# An antibody Fv against an Enterobacterales transcriptional regulator

The target was a transcriptional regulator from Enterobacterales, possibly a single domain of the full protein.

Target sequence: MTELNLLQTQADKAAALLKTLSHTQRLMILCVLIDKPGTEAGELTRISGLSASATSQHLARMKSEGLIEGIREARFIRYHIKNEAIFAVVQTLKNIYCPGE

Starting antibody Fv: VH: EVKLVESGPELKKPGETVKISCKASGFIFTVFLMNWVKQAPGKGLKWMGWIDAGTGKPTYADDFKGRFAFSLETSASTAYLQINNLKNEDTATYFCARGFKPTMDLDYWGQGTTLTVSS VL: DIVMTQAPATLSVTPGDRVSLSCRASQSVSHDLYWYQQKSHESPRLLLKYGNSLESGIPSRFSGSGSGSDFTLTINSVEPEDVGMYYCQNYKDGIVTFGGGTKLEIK

In silico complex, binder last:
């Protein structure tokens, strides 16, 4: 009972995290935030290649899920990765697909 | 639950060596920088540097480039501070503190290890 | 190197007072400014991130303001348990720097 139920709960958490990461533009945003913590929304829009509206929707989703946080600095909002599991997974993917960094 | 547990108090003589441990639990150790902070009696906090728990690479503040060495035992989620050739001015409380790499806030601290160096 | 200057060095207050603690950086640190409380014989505790973002579990009487090089920690209504040292901290170019601290005490 206990050991199998614990595995199920842990697998559910991992699956939810992976579901959030399964989107090219969200992965790109997270990769930028690993390299340049505190990147502002305008720069993230430019890098993502999406409209400002679509980028804002991705940022809002990740923020609502507790993965990133937005900090107001004057007229800008700067973003930081907040979730340590997301940081660990995305860093691993960067190491696999972009070796030599 | 996040915890950082440091080794117990040390009483040493000048010229000796001490190794202080900081055992981490409740978080993904490898995505943090493990900072060391010195607080001499009656004084403020002085950053000594960190060790990247993922790469094992240490960074030392200028005043701590020499007799001080940071190391890890990754399999035990433990960071170490070694001080060689101890001097009286090394008498202090030494804290470990984790820093999440993307934010650099020191959100969890060890309880501190008191080191007394006296003849 | 960045120098973090805190003022005043000691602040003696009556419970219920509104108090402000100053932290000034020798150059702009943007929003990379953190505040810590250290009670006697305890480890430091993170109070505020990014100059003004309250850490989870910290009472709402604590707030922060400022940006660039001038930051303020405000305690809206001091309580007796707030006695202790308060440190600001910056991170820039791979270097962590603490201010000298402000001691808060009750008259």
């Amino acid at each position: 009972m206990t050991e199998l139920n614990l595995l199920q709960t842990q697998a559910d958490k991992a699956a939810a995290l992976l579901k959030t990461l399964s989107h090219t533009q969200r992965l790109m945003i997270l990769c930028v935030l690993i390299d340049k913590p505190g990147t502002e929304a305008g720069e993230l829009t430019r890098i993502s290649g999406l409209s400002a509206s679509a980028t804002s929707q991705h940022l809002a989703r990740m923020k609502s899920e507790g993965l990133i946080e937005g900090i107001r600095e004057a007229r800008f909002i700067r973003y930081h990765i907040k979730n340590e599991a997301i940081f660990a997974v995305v860093q691993t993917l960067k190491n696999i697909y972009c070796p030599g960094e | 639950e996040v915890k950082l547990v440091e080794s117990g108090p040390e009483l040493k003589k000048p010229g000796e060596t001490v190794k202080i441990s900081c055992k981490a639990s409740g978080f993904i150790f490898t995505v943090f920088l493990m900072n060391w902070v010195k607080q001499a009696p009656g004084k403020g906090l002085k950053w000594m540097g960190w060790i990247d728990a993922g790469t094992g690479k240490p960074t030392y503040a200028d005043d701590f480039k020499g007799r001080f060495a940071f190391s890890l035992e990754t399999s035990a989620s433990t960071a170490y501070l070694q001080i060689n050739n101890l001097k009286n001015e090394d008498t202090a409380t030494y804290f470990c503190a984790r820093g999440f790499k993307p934010t650099m806030d020191l959100d969890y601290w060890g309880q501190g290890t008191t080191l007394t160096v006296s003849s | 190197d960045i120098v973090m200057t805190q003022a005043p060095a000691t602040l003696s207050v009556t419970p219920g007072d509104r108090v402000s603690l100053s932290c000034r950086a020798s150059q702009s640190v943007s929003h990379d400014l953190y505040w810590y409380q250290q009670k006697s014989h305890e480890s430091p505790r993170l109070l505020l991130k990014y100059g003004n973002s309250l850490e989870s579990g910290i009472p709402s009487r604590f707030s922060g303001s400022g940006s660039g090089s001038d930051f303020t920690l405000t305690i809206n209504s001091v309580e007796p348990e707030d006695v202790g040292m308060y440190y600001c901290q910056n991170y820039k170019d791979g270097i962590v720097t603490f201010g000298g601290g402000t001691k808060l005490e009750i008259k």

Residues are numbered sequentially along each chain, not by an antibody convention. All structures, and all gains, losses and ties in binding, were computed rather than measured.

The starting design lay across a helix and neighboring strands of the target. Heavy-chain Ile28, Val31 and Phe32, in CDR-H1, covered the helical stretch from target Glu84 to Ala88. In CDR-H3, Phe100 lay against target residues 81 to 84 and Phe87, while the backbone of Pro102 hydrogen-bonded to target His80. The light chain met the strands, with Ser30 and His31 at target Glu73, and Lys49 and Tyr50 at target Glu69.

Each design was compared with the reference, the best design up to that point.

## 1. Heavy-chain P102A and D105Y, light-chain V29I

Versus the starting design, the variant with heavy-chain P102A and D105Y and light-chain V29I was predicted to be the stronger binder. Ala102 kept proline's backbone hydrogen bond to target His80 and its packing against Ile81 and Phe87. Tyr105 grazed target Glu69, where aspartate had made no lasting contact, and light-chain residue 29 stayed off the target. Removing a negative charge near Glu69 may have helped, but the mutations' effects could not be separated. All three entered the reference.

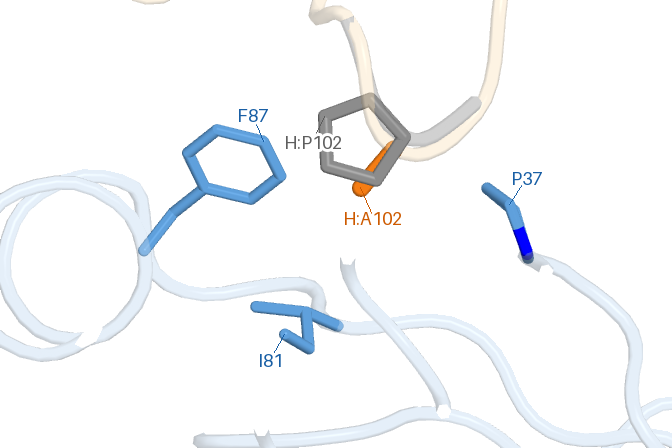
Heavy-chain P102A beside target Pro37, Ile81 and Phe87, with the old side chain gray, the new one orange and target residues blue. Here and below, any dashes link polar atoms that lie close in one sampled model; some don't hold up in repeat predictions, and the text doesn't count them.

## 2. Heavy-chain F100M

For heavy-chain F100M, the prediction in a word was worse, and by a wide margin. Phe100 had spread across target Ile81, Lys82, Asn83, Glu84 and Phe87, whereas the methionine variant could not be placed reliably on the target. Methionine is also hydrophobic, but its flexible chain probably could not replace a broad, rigid ring. Phenylalanine stayed.

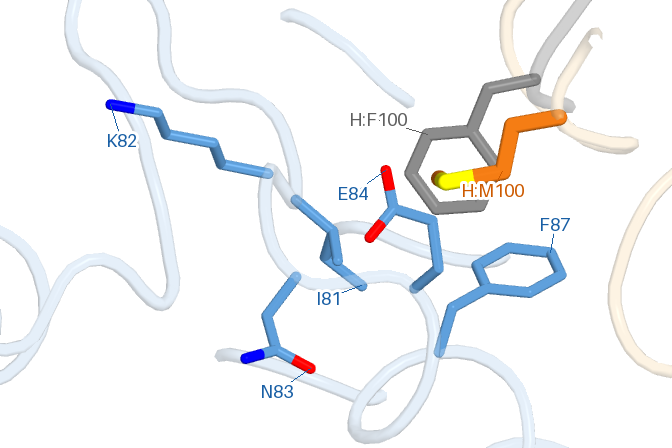
Heavy-chain F100M with target Ile81, Lys82, Asn83, Glu84 and Phe87.

## 3. Light-chain H31I

In the light-chain H31I variant, the modelled association with the target was stronger than in the reference. By this stage His31, in CDR-L1, packed only against target Glu73, and isoleucine did the same. The contacts therefore did not explain the gain, although a nonpolar side chain may sit more comfortably along glutamate's carbon stem. Ile31 was carried forward.

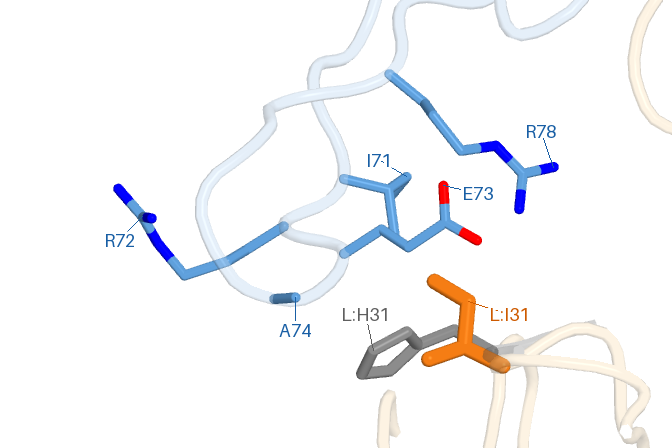
Light-chain H31I near target Ile71, Glu73 and Arg78.

## 4. Heavy-chain F27A and Y105S, light-chain D32K

The model suggested that heavy-chain F27A and Y105S, together with light-chain D32K, severely hindered recognition of the target. No dependable binding arrangement emerged. In the reference, Phe27 and Tyr105 only brushed target Glu84 and Glu69, respectively, but Asp32 formed a salt bridge with target Arg78. Lysine would replace that attraction with repulsion, though losing either aromatic ring could also have unsettled the loops. None was kept.

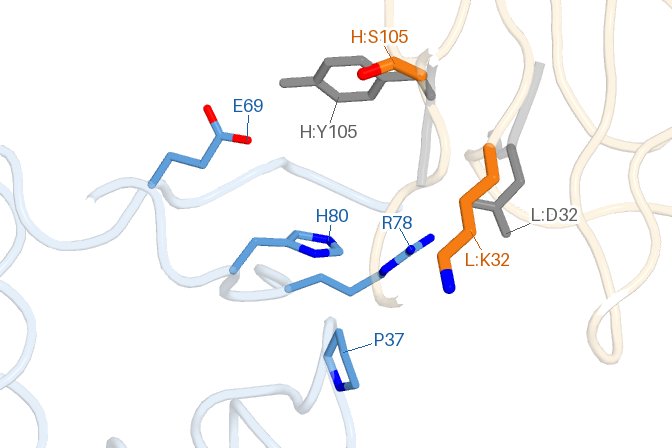
Light-chain D32K and heavy-chain Y105S, laid onto the earlier design's pose, with target Pro37, Glu69, Arg78 and His80.

## 5. Heavy-chain A102P and Y105S, light-chain V96I

Heavy-chain A102P and Y105S, applied with light-chain V96I, yielded a looser predicted binder. Pro102 retained contact with target Phe87 but lost Ile81 and the hydrogen bond to His80. Ser105 no longer reached the target, and light-chain residue 96 touched it in neither form.

Elsewhere, light-chain Lys49 and Tyr50 gained polar bonds to target Glu69. However, heavy-chain Thr103 left target His80, and salt bridges broke between heavy-chain Arg98 and target Glu84 and between light-chain Asp32 and target Arg78. This exchange suggested an unfavorable shift of the whole interface, and the reference stood.

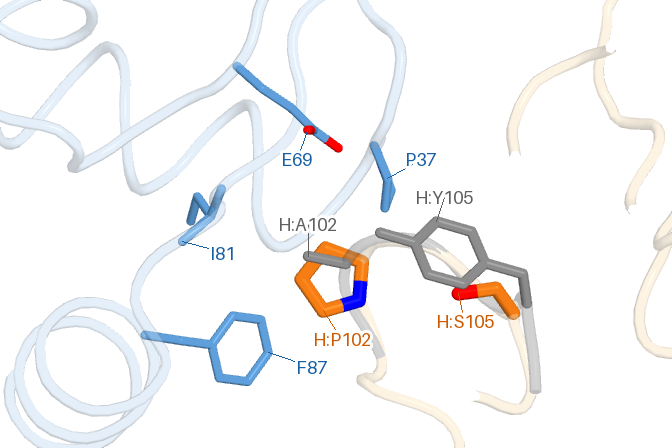
Heavy-chain A102P and Y105S with target Pro37, Glu69, Ile81 and Phe87.

## 6. Light-chain S53I

Introduced into this binder, light-chain S53I was a predicted improvement for binding. Ser53, in CDR-L2, had made no stable contact, whereas isoleucine reached target Ile71. Pairing two branched hydrocarbon side chains shields both from water, which plausibly accounted for the gain. Ile53 joined the reference.

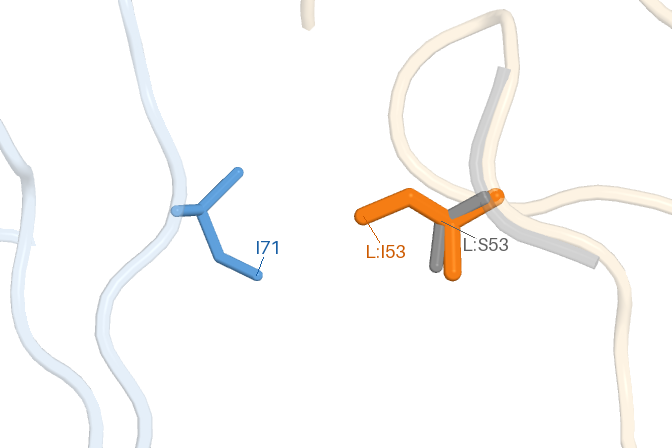
Light-chain S53I beside target Ile71.

## 7. Light-chain S30G

Versus the reference, the light-chain S30G variant was predicted to be about as good a binder. Serine's hydrogen bond to target Glu73 gave way to a glancing contact. That bond apparently contributed little, perhaps because water could satisfy both partners equally well. Serine was retained.

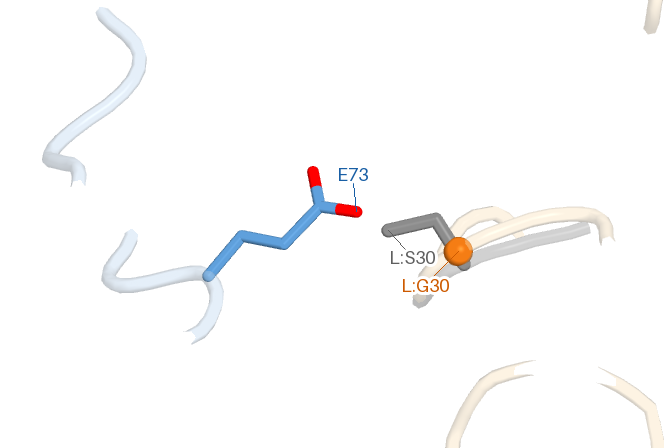
Light-chain S30G beside target Glu73.

## 8. Heavy-chain G99M and M104S, light-chain I95R

For heavy-chain G99M and M104S combined with light-chain I95R, the computed verdict in a word was better. None of these CDR-H3 and CDR-L3 positions touched the target consistently, before or after. Heavy-chain Ile28 even lost contact with target Ala88, and heavy-chain Thr103 with target His80. The contacts offered no explanation, though an indirect effect on loop shape was possible. All three mutations were carried forward.

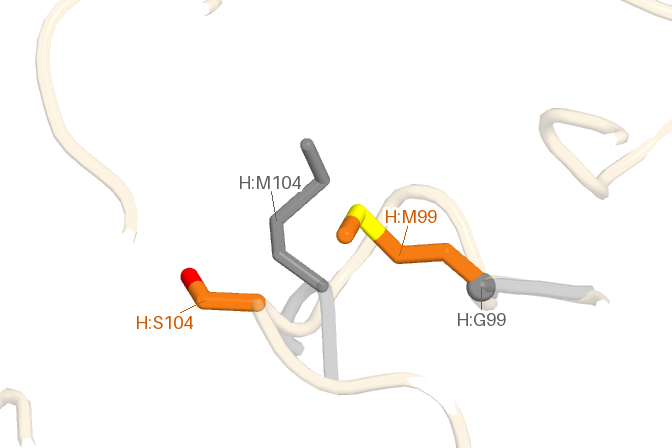
Heavy-chain G99M and M104S, with no target residue close enough to be drawn.

## 9. Heavy-chain A102I

In the heavy-chain A102I variant, predicted binding was much weaker than in the reference. Isoleucine still packed against target Ile81 and Phe87 and added Pro37, but the backbone hydrogen bond to His80 disappeared. Heavy-chain Phe100 traded target Lys82 for Asn83, while light-chain Ile31 gained target Ile71 and light-chain Lys49 formed a salt bridge with target Glu69. Despite these new contacts, the branched side chain seemed too bulky to let the loop seat properly. Alanine stayed.

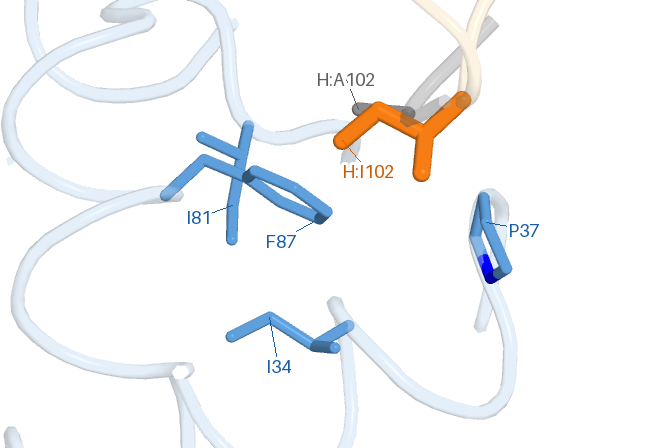
Heavy-chain A102I among target Ile34, Pro37, Ile81 and Phe87.

## 10. Light-chain Y50M

The model suggested that light-chain Y50M hindered recognition of the target. Tyr50, in CDR-L2, had rested on both target Ile71 and His80, while methionine kept only Ile71. A flat ring was probably better suited to spanning the two strands. Tyrosine was retained.

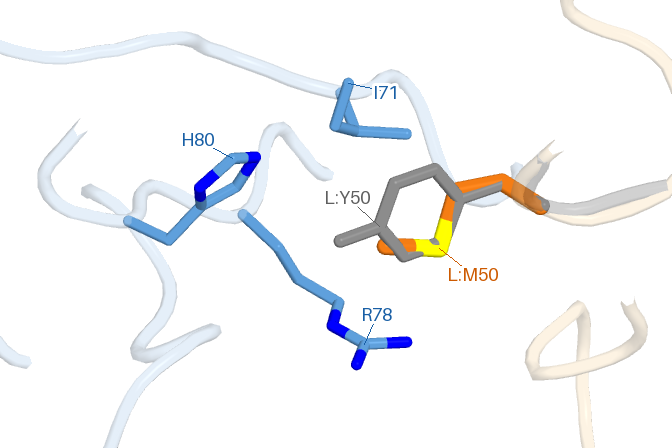
Light-chain Y50M with target Ile71, Arg78 and His80.

## 11. Heavy-chain V31Y

Heavy-chain V31Y, applied to this binder, yielded a far looser predicted binder. Valine had nestled against target Phe87 and Ala88, but with tyrosine the docking became uncertain. The likely cause was too little room for a large ring so close to the helix. The mutation was discarded.

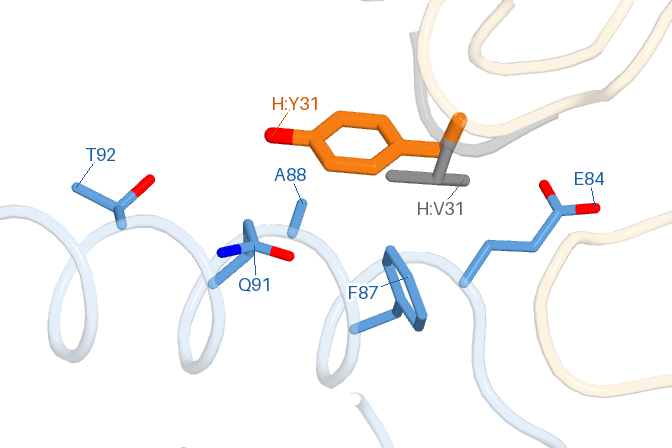
Heavy-chain V31Y with target Glu84, Phe87, Ala88, Gln91 and Thr92.

## 12. Heavy-chain F32P and F100L, light-chain I31T

Introduced together, heavy-chain F32P and F100L and light-chain I31T were a major predicted setback, leaving no credible model of the complex. In the reference, both phenylalanines lay against target Glu84, Phe100 also covered target Ile81, Lys82 and Phe87, and Ile31 met target Glu73. Losing the ring at 100 echoed F100M, but proline could have distorted CDR-H1, and threonine reduced the nonpolar surface. No single cause could be assigned, and all three were dropped.

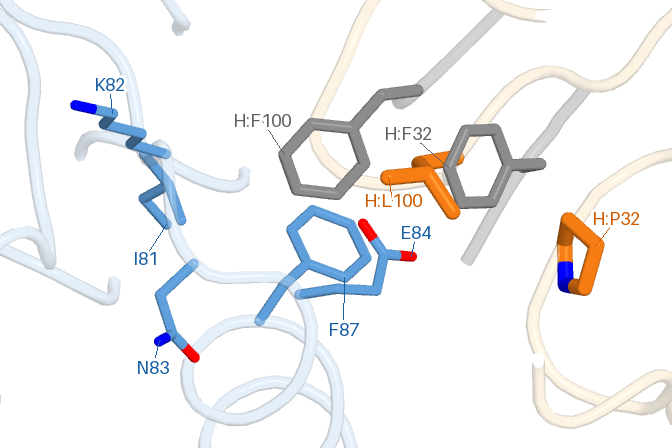
Heavy-chain F100L and F32P with target Ile81, Lys82, Asn83, Glu84 and Phe87.

## 13. Heavy-chain A102P

Versus the reference, the heavy-chain A102P variant was predicted to bind about equally well. Proline gave up the hydrogen bond to target His80 and the contact with Ile81, packing instead against Pro37, His80 and Phe87. The hydrogen bond thus appeared dispensable with a compact residue here. This result also cautioned against blaming proline for design 5, or crediting alanine for design 1. Ala102 remained.

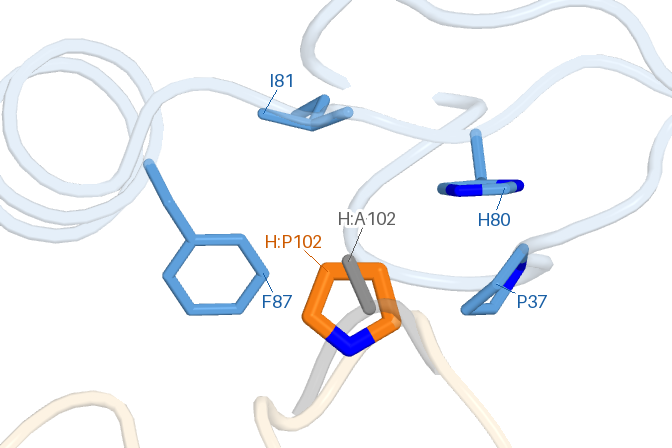
Heavy-chain A102P with target Pro37, His80, Ile81 and Phe87.

## 14. Heavy-chain A102Y

For heavy-chain A102Y, the prediction in a word was worse, and greatly so. Alanine had fitted against target His80, Ile81 and Phe87, whereas the tyrosine variant found no convincing position on the target. Together with the isoleucine and proline results, this pointed to a tight size limit. Alanine was kept.

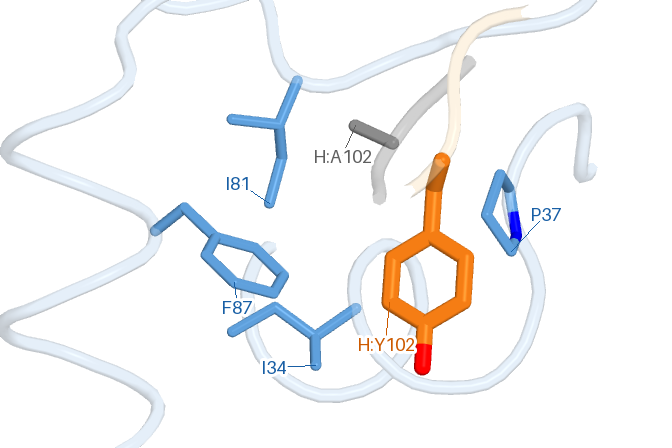
Heavy-chain A102Y among target Ile34, Pro37, Ile81 and Phe87.

## 15. Heavy-chain R98L

In the heavy-chain R98L variant, the computed association was far weaker than in the reference. Arg98, at the base of CDR-H3, had formed a salt bridge with target Glu84, and leucine made no persistent contact. Heavy-chain Ile28 also lost its backbone hydrogen bond to Glu84, although it regained target Ala88. A carboxylate flanked by nonpolar side chains probably needed these polar partners to offset the water it shed. Arginine stayed.

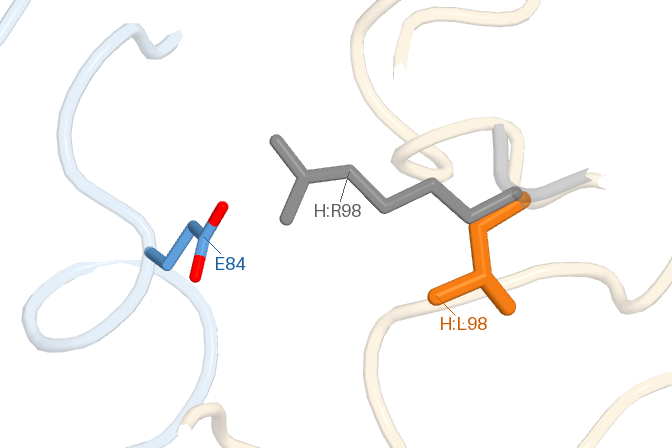
Heavy-chain R98L beside target Glu84.

## 16. Heavy-chain Y105A

The model suggested that heavy-chain Y105A hindered recognition of the target. Tyrosine's faint contact with target Glu69 vanished, which seemed too little to explain the loss. The ring may also have supported CDR-H3, an idea consistent with both designs containing Y105S. Tyr105 was retained.

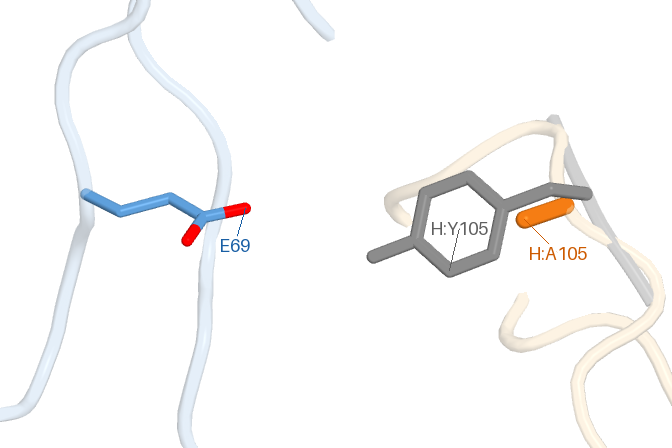
Heavy-chain Y105A beside target Glu69.

## The final design and the target's preferences

The best overall was design 8, which had a confidently modelled interface and was predicted to bind far better than the start. It carried heavy-chain G99M, P102A, M104S and D105Y, and light-chain V29I, H31I, S53I and I95R.

Final sequence: VH: EVKLVESGPELKKPGETVKISCKASGFIFTVFLMNWVKQAPGKGLKWMGWIDAGTGKPTYADDFKGRFAFSLETSASTAYLQINNLKNEDTATYFCARMFKATSYLDYWGQGTTLTVSS VL: DIVMTQAPATLSVTPGDRVSLSCRASQSISIDLYWYQQKSHESPRLLLKYGNILESGIPSRFSGSGSGSDFTLTINSVEPEDVGMYYCQNYKDGRVTFGGGTKLEIK

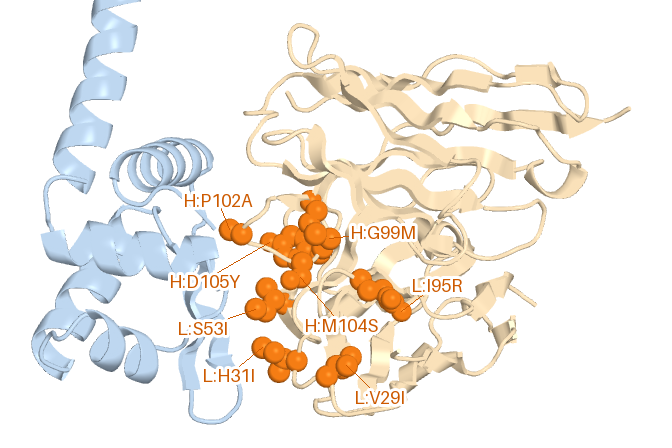
The final complex, with the target pale blue, the binder pale orange and side chains that differ from the start shown as orange spheres.

The predictions favored a close heavy-chain fit around target Ile81, Glu84 and Phe87. This meant an aromatic ring at heavy-chain 100, compact residues at 31 and 102, and arginine at 98 to pair with Glu84 alongside the Ile28 backbone. Tyrosine was preferred to alanine at heavy-chain 105 despite its marginal contact.

On the light chain, they favored Tyr50 across target Ile71 and His80, Ile53 against Ile71, and Ile31 beside Glu73. Asp32 opposite target Arg78 appeared worth preserving, though it was never tested alone, while the Ser30 hydrogen bond seemed optional.

The predictions argued against adding bulk at heavy-chain 31 or 102, replacing the rings at heavy-chain 100 or light-chain 50 with flexible chains, and depriving target Glu84 of its positively charged partner.